# Minibinder design against a carboxymuconolactone decarboxylase-like domain-containing protein

Target sequence: MESLKEISPDFARYLIEFPFGDIYARPGLDLRQREIATIAALTALGNARPQLEVHIAAGLNVGLSQQEIIEIVMQMAVYAGFPAAINGLNAAKTVFDRHPTS

Starting minibinder: SSNMPFNSPEFRAVLREVADSFEDFIEGLDESGFDAEKAPELMDEFLEQLDEIAEKYGLSKEQKDFLVIIFMDGLFFILALLQQ

Computed backbone of the complex, before any changes:
């Protein structure tokens, strides 16, 4: 297997340039709307909880409320089943516990 | 100007500098052998570079929010590398 030195720097650049430079930068959706779609997709996939937690926190940062995030995650029970939605709700609770509102 | 649409050539230059800074951070971790004790120092350097980029281009709040999302997503990638 090739050295991580040869692979990791290139992949790190790709993680910024394609998802953000090429996709998120497109007009038509604002950052709130981008995070809604991303939280929904990661909840439905169900295999990327650290990324889901990151994007729930990013969603709060760009103005999504905790209630809005709960609604997004609950909606995925319709399309990805209740286990994925429950796991998504647990991820959201973990993030909310770290970011209490006053 | 704070009127740099996310798909503008000017904001693309911002993203290239962010990507350069993130690549430097990953290379620093790799050179340390992915030493978890070095990660906080390297992460502070990455955050400082992001702040410098934001000041250099006079980024608006919305543009800074864009960078915060990138930083948070990059933090996950870093954590994944450290678990190896």
């Amino acid at each position: 297997m090739e050295s991580l030195k040869e692979i990791s720097p290139d992949f790190a650049r790709y993680l910024i340039e394609f998802p953000f430079g090429d996709i998120y930068a497109r007009p038509g959706l604002d950052l709130r709307q981008r995070e809604i779609a991303t939280i929904a997709a990661l909840t439905a996939l169900g295999n990327a909880r650290p990324q889901l937690e990151v994007h729930i926190a990013a969603g709060l940062n760009v103005g999504l409320s905790q209630q809005e995030i709960i609604e997004i995650v609950m909606q995925m029970a319709v399309y990805a089943g209740f286990p994925a939605a429950i796991n998504g709700l647990n991820a959201a609770k973990t993030v909310f516990d770290r970011h209490p509102t006053s | 100007s704070s009127n740099m649409p996310f798909n503008s050539p000017e904001f693309r230059a911002v993203l290239r500098e962010v990507a350069d800074s993130f690549e430097d951070f990953i290379e620093g971790l790799d050179e340390s052998g992915f030493d978890a004790e070095k990660a906080p120092e390297l992460m502070d350097e990455f955050l400082e570079q992001l702040d410098e980029i934001a000041e250099k281009y006079g980024l608006s709040k919305e543009q800074k929010d864009f960078l915060v999302i990138i930083f948070m997503d990059g933090l996950f990638f870093i954590l994944a590398l450290l678990q190896q």

All structures and binding outcomes here came from prediction, and none was measured.

## Step 1: Positions 12 and 27

The binder was mutated from R to W at position 12 and from E to G at position 27. This variant's predicted affinity sank far below that of the starting design.

In the binder's first helix, R12 had formed a salt bridge with target D22 and a hydrogen bond to the backbone of target G21, while E27 had only grazed target P9. The variant could not be placed reliably on the target. Tryptophan carries no charge and glycine tends to weaken helices, so either mutation could have contributed.

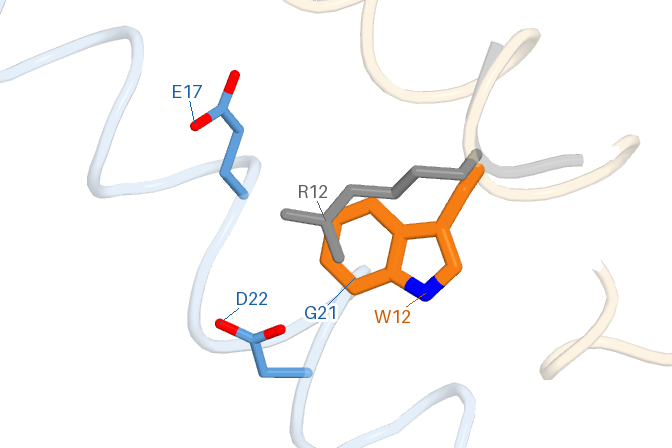
R to W at binder position 12 beside target E17, G21 and D22, with the old side chain gray, the new one orange and target residues blue. Here and below, any dashes link polar atoms that lie close in one sampled model; some don't hold up in repeat predictions, and the text doesn't count them.

## Step 2: Position 12

With R to L at position 12 alone, the binder was predicted to grip the target far more loosely than the current lead, still the starting design.

Again no dependable binding arrangement emerged. Leucine suits a helix, but its side chain can neither pair with target D22 nor donate a hydrogen bond to G21. Those polar interactions probably anchored the binder.

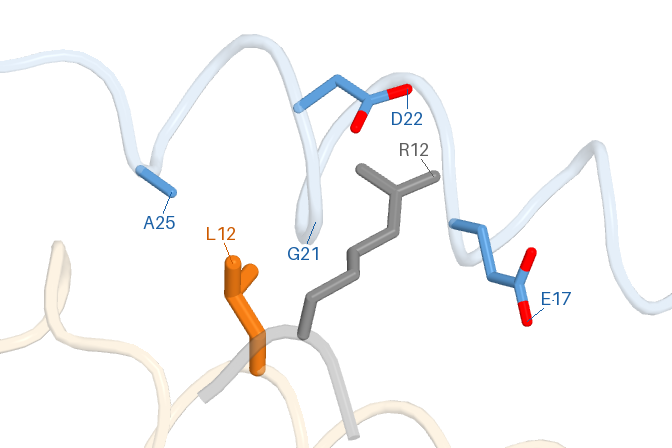
R to L at binder position 12, with target E17, G21, D22 and A25.

## Step 3: Position 73

D to V at position 73 was predicted to enhance affinity, and this variant became the current lead.

In the binder's third helix, D73 had hydrogen-bonded to target H55 while lying against target F20. Valine gave up that bond but touched both F20 and L15. Burying a carboxylate beside nonpolar groups is costly, so a small hydrophobic side chain probably fitted better. Elsewhere, binder L81 replaced F34 against target L4, and binder D30 lost its hydrogen bond to the backbone of target K5.

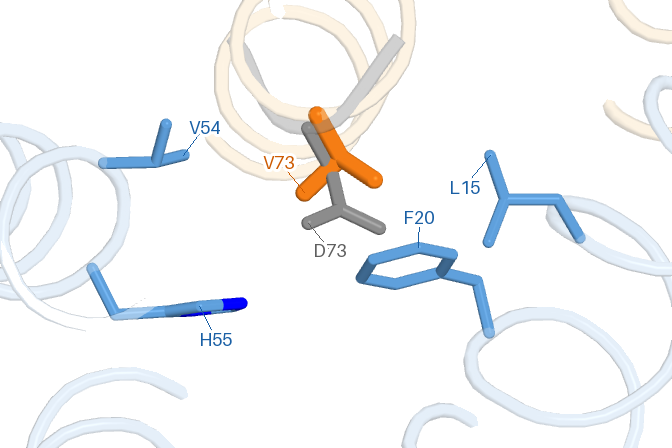
D to V at binder position 73, with target L15, F20, V54 and H55.

## Step 4: Positions 12, 23 and 27

This step combined R to Y at position 12 with E to D at positions 23 and 27. Predicted affinity decreased sharply relative to the current lead.

The model found no convincing complex. Tyrosine could not replace the charge of binder R12, and the shorter aspartate may have strained the salt bridge from position 23 to target R13. Binder E27 had held no lasting contact. Losing R12 was a plausible explanation, given step 2, but was not isolated here.

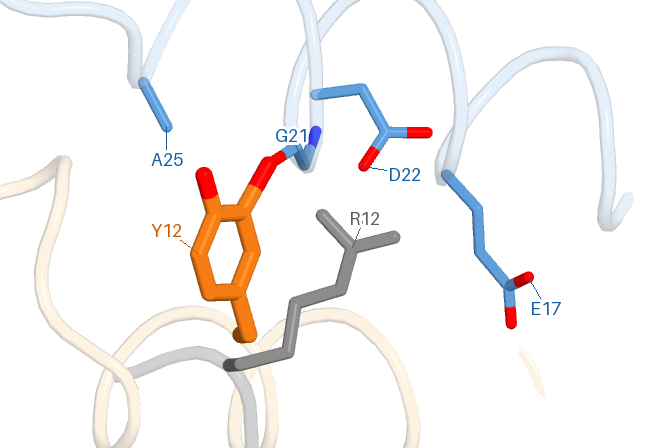
R to Y at binder position 12, with target E17, G21, D22 and A25.

## Step 5: Position 66

Following F to T at position 66, predicted binding was greatly reduced.

F66, in the binder's third helix, had rested on a largely hydrophobic patch formed by target F20, Y24, A25 and L31. Threonine only brushed F20 and L31, and binder I69 lost contact with target V62. The small, polar side chain probably left the patch underfilled.

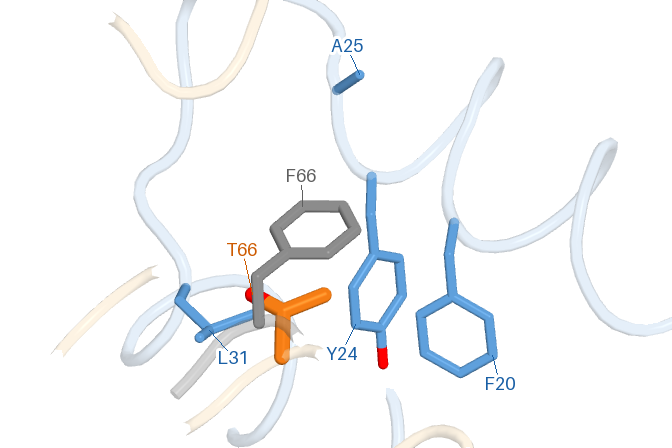
F to T at binder position 66, with target F20, Y24, A25 and L31.

## Step 6: Positions 23 and 69

The mutations were E to F at position 23 and I to L at position 69. The variant's computed affinity fell far below the current lead's.

Binder F23 lay against target P9, giving up the salt bridge to R13. Binder I69 had reached target F20, L31, E35, A58 and V62, whereas leucine touched F20, Y24 and A58. Leucine branches farther from the backbone than isoleucine and may have fitted this surface poorly, although the two mutations were not separated.

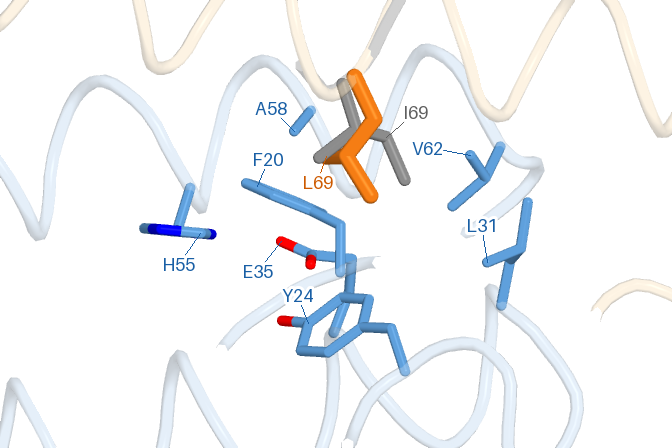
I to L at binder position 69, with target F20, Y24, L31, E35, H55, A58 and V62.

## Step 7: Position 7

With N to K at position 7, the binder was expected to hold the target about as tightly as the current lead, which was retained.

N7, in a binder loop, had skimmed target A25 and P27. Lysine settled against A25 and formed a backbone-to-backbone hydrogen bond with it. Such a bond needs no lysine side chain, and the added contact brought no evident benefit.

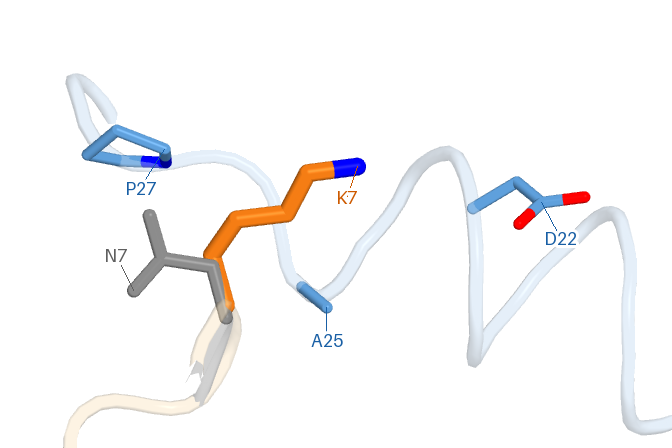
N to K at binder position 7, with target D22, A25 and P27.

## Step 8: Positions 15 and 76

L to F at position 15, together with F to E at position 76, was predicted to preserve affinity. Neither was carried forward.

Binder L15 had been marginal to the interface, while the larger phenylalanine reached target F20, G21 and A25. At binder position 76, glutamate kept contact with target P50 and V54 but lost Q51. Either both mutations were mild, or a gain offset a loss.

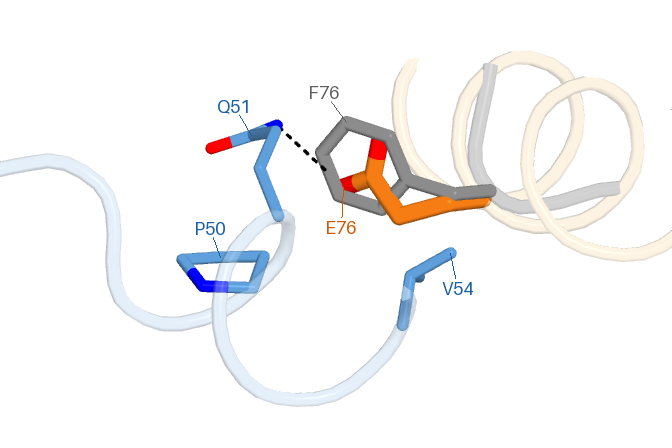
F to E at binder position 76, with target P50, Q51 and V54.

## Step 9: Positions 16 and 66

After R to L at position 16 and F to L at position 66, modelled affinity was maintained, and the current lead stayed in place.

Binder L16 met target E17, where arginine had only grazed R13. Binder L66 kept target F20 and L31 but lost Y24 and A25. Leucine apparently covered enough of the patch, unlike threonine, though position 16 or a new salt bridge from binder R12 to target E17 may have compensated.

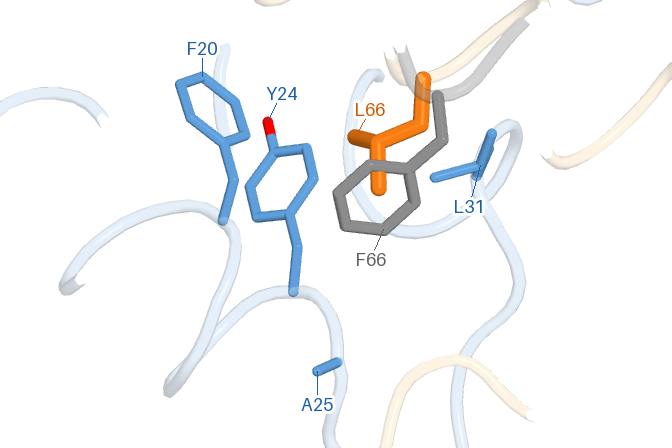
F to L at binder position 66, with target F20, Y24, A25 and L31.

## Step 10: Positions 62, 72 and 84

Following E to D at position 62, M to K at position 72 and Q to M at position 84, predicted binding was much weaker.

The binder shifted on the target. Its M72 had covered target A57 and A58, but lysine touched V54 instead, and binder I69 lost target F20 and E35. Binder position 62 remained peripheral, and position 84 lost target L4. Placing a charge against the alanines was a possible cause, though never tested alone.

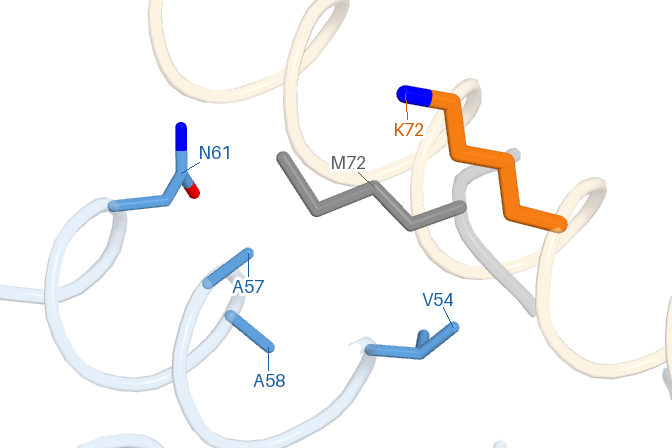
M to K at binder position 72, with target V54, A57, A58 and N61.

## Step 11: Position 73

The variant with V to H at position 73 had a predicted affinity far below the current lead's.

Histidine kept contact with target F20 but lost L15, and binder L81 came away from target L4. Its polar ring also did not recover the hydrogen bond aspartate had made to target H55. Together with step 3, this suggested a preference for a compact, nonpolar side chain.

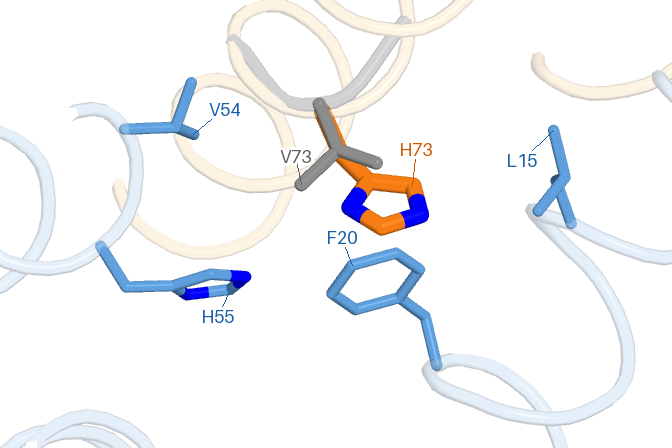
V to H at binder position 73, with target L15, F20, V54 and H55.

## Step 12: Position 66

Once F to W was made at position 66, the binder's computed grip was far looser than the current lead's.

Tryptophan touched the same target residues as phenylalanine: F20, Y24, A25 and L31. Those contacts did not explain the drop. Binder F6 lost target L31, however, hinting that the larger ring crowded its neighbour.

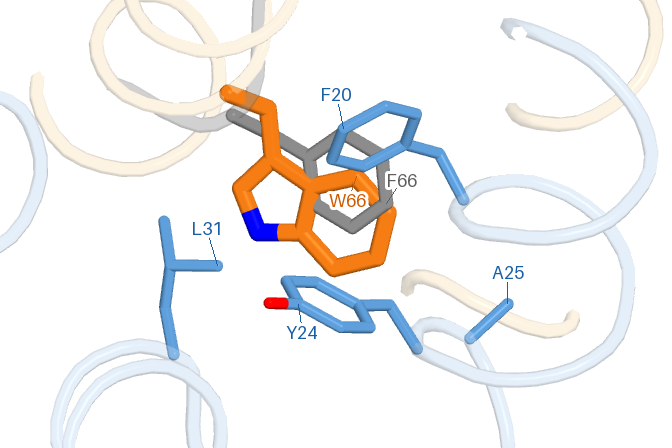
F to W at binder position 66, with target F20, Y24, A25 and L31.

## Step 13: Position 23

E to I at position 23 was predicted to leave affinity about the same, and it was not adopted.

Isoleucine replaced the salt bridge to target R13 with nonpolar contact against that residue. This charge pair therefore seemed dispensable. The result made I to L at position 69 more suspect in step 6, without clearing the bulkier phenylalanine at position 23.

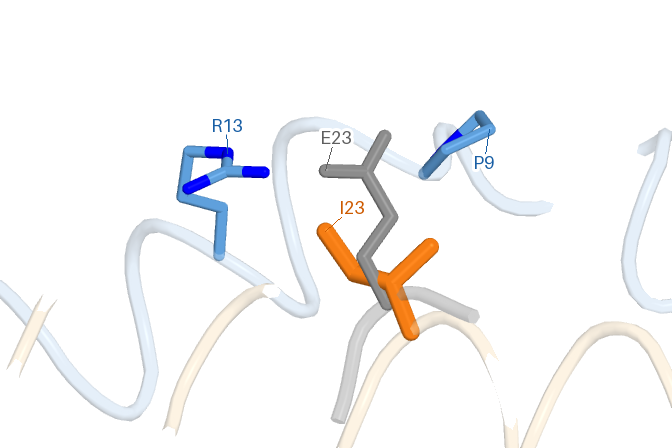
E to I at binder position 23, with target P9 and R13.

## Step 14: Positions 34 and 42

With F to G at position 34 and L to A at position 42, expected affinity held level, and the current lead was kept.

Glycine removed the contact between the binder's loop and target K5, and binder F76 lost target Q51. Position 42, in the binder's second helix, made no persistent target contact before or after. Neither large side chain appeared essential to the interface.

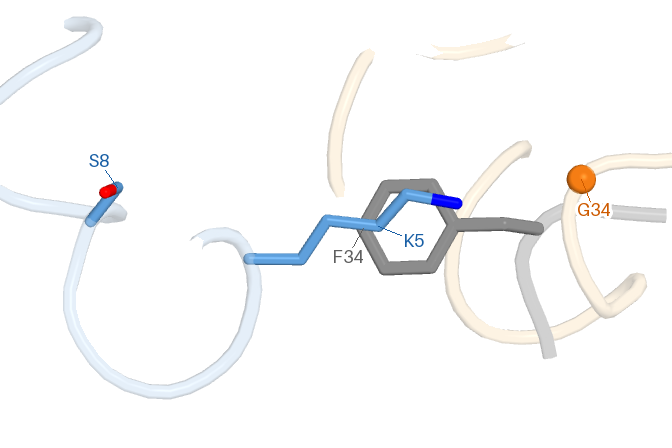
F to G at binder position 34, with target K5 and S8.

## Step 15: Positions 68, 72 and 81

Following V to R at position 68, M to K at position 72 and L to F at position 81, predicted binding was severely reduced.

Binder V68 had grazed target N61, M72 had covered A57 and A58, and L81 had touched L4. The variant had no reliable bound structure to inspect. Lysine at position 72 had now featured in two large losses, which raised suspicion without assigning blame.

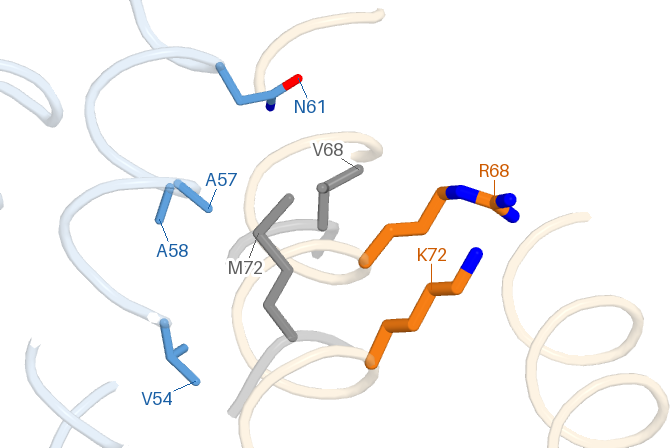
M to K at binder position 72 and V to R at position 68, laid onto the earlier design's pose, with target V54, A57, A58 and N61.

## Step 16: Positions 26 and 76

The mutations were I to V at position 26 and F to S at position 76. Predicted affinity rose above the current lead's, and both were carried forward.

Binder I26 had touched target A12, while the smaller valine also reached S8 and P9. Binder S76 traded the ring's contacts with target P50, Q51 and V54 for a hydrogen bond to Q51, and binder L81 lost target L4. Smaller side chains may have let the helices seat better, but neither mutation could be credited alone.

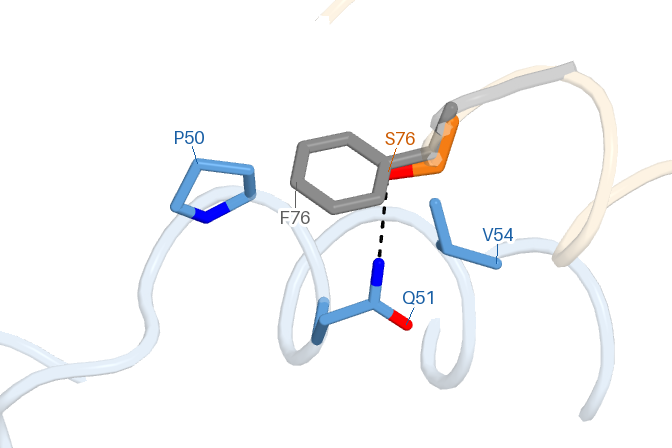
F to S at binder position 76, with target P50, Q51 and V54.

## Step 17: Positions 7, 30 and 82

With N to S at position 7, D to K at position 30 and L to M at position 82, the binder was predicted to grip more tightly than the current lead. All three were kept.

Binder D30 had lacked a stable contact, whereas lysine formed a salt bridge with target E6, hydrogen-bonded to its backbone and touched P9. Binder S7 made the backbone bond to target A25 seen in step 7, and position 82 still made no lasting contact. Binder F77 and L81 also gained target S8. The charge reversal beside acidic E6 was a plausible source of the gain, though it was not isolated.

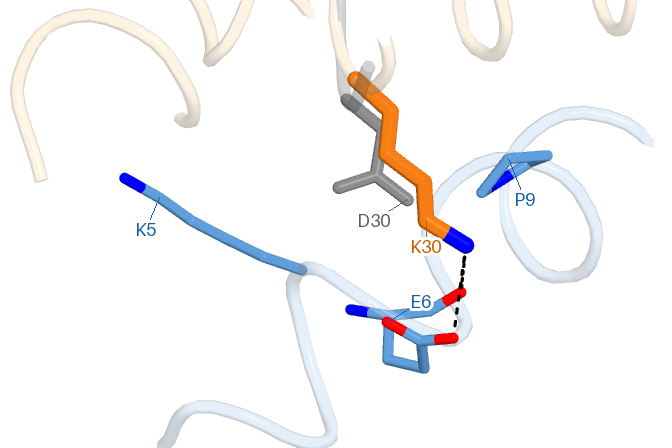
D to K at binder position 30, with target K5, E6 and P9.

## The final design

The step 17 variant was the best overall, with a confidently modelled interface and predicted binding far stronger than at the start. It carried the mutations from steps 3, 16 and 17.

Final sequence: SSNMPFSSPEFRAVLREVADSFEDFVEGLKESGFDAEKAPELMDEFLEQLDEIAEKYGLSKEQKDFLVIIFMVGLSFILALMQQ

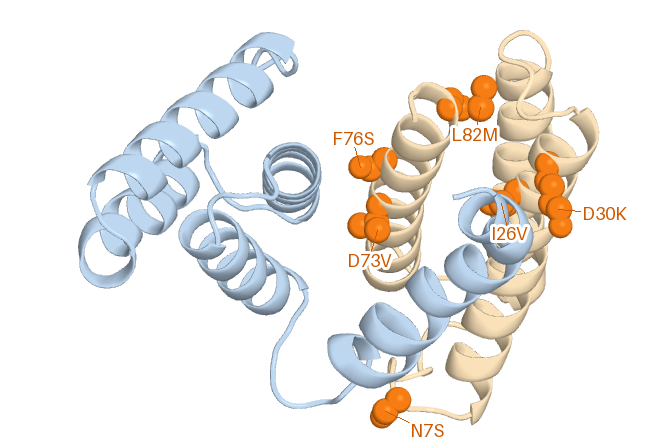
The final complex, with the target pale blue, the binder pale orange and side chains that differ from the start as orange spheres.

## What this target wants from a binder

The predictions favored a fitted hydrophobic core around target F20. Binder position 66 suited phenylalanine, with leucine tolerated in one combination, and position 73 suited a compact nonpolar residue such as valine. Binder I69 and M72 covered the surface around target A58, while F22, I70 and F77 extended the core across target F11, A12, L15 and I16, although those three positions were never varied.

Among polar contacts, the predictions most clearly favored arginine at binder position 12, facing target G21 and D22. Lysine at position 30 opposite target E6, valine at 26 and serine at 76 accompanied gains, but only in combinations, and the S76 hydrogen bond was not evident in the final model. Binder positions 7, 23 and 34 tolerated some change.

The predictions argued against replacing binder R12 with an uncharged, hydrophobic residue, against threonine or tryptophan at position 66, and against aspartate or histidine at 73. Less certainly, they disfavored leucine at 69 and lysine at 72. Overall, they favored matching size and charge to each site over simply adding bulk.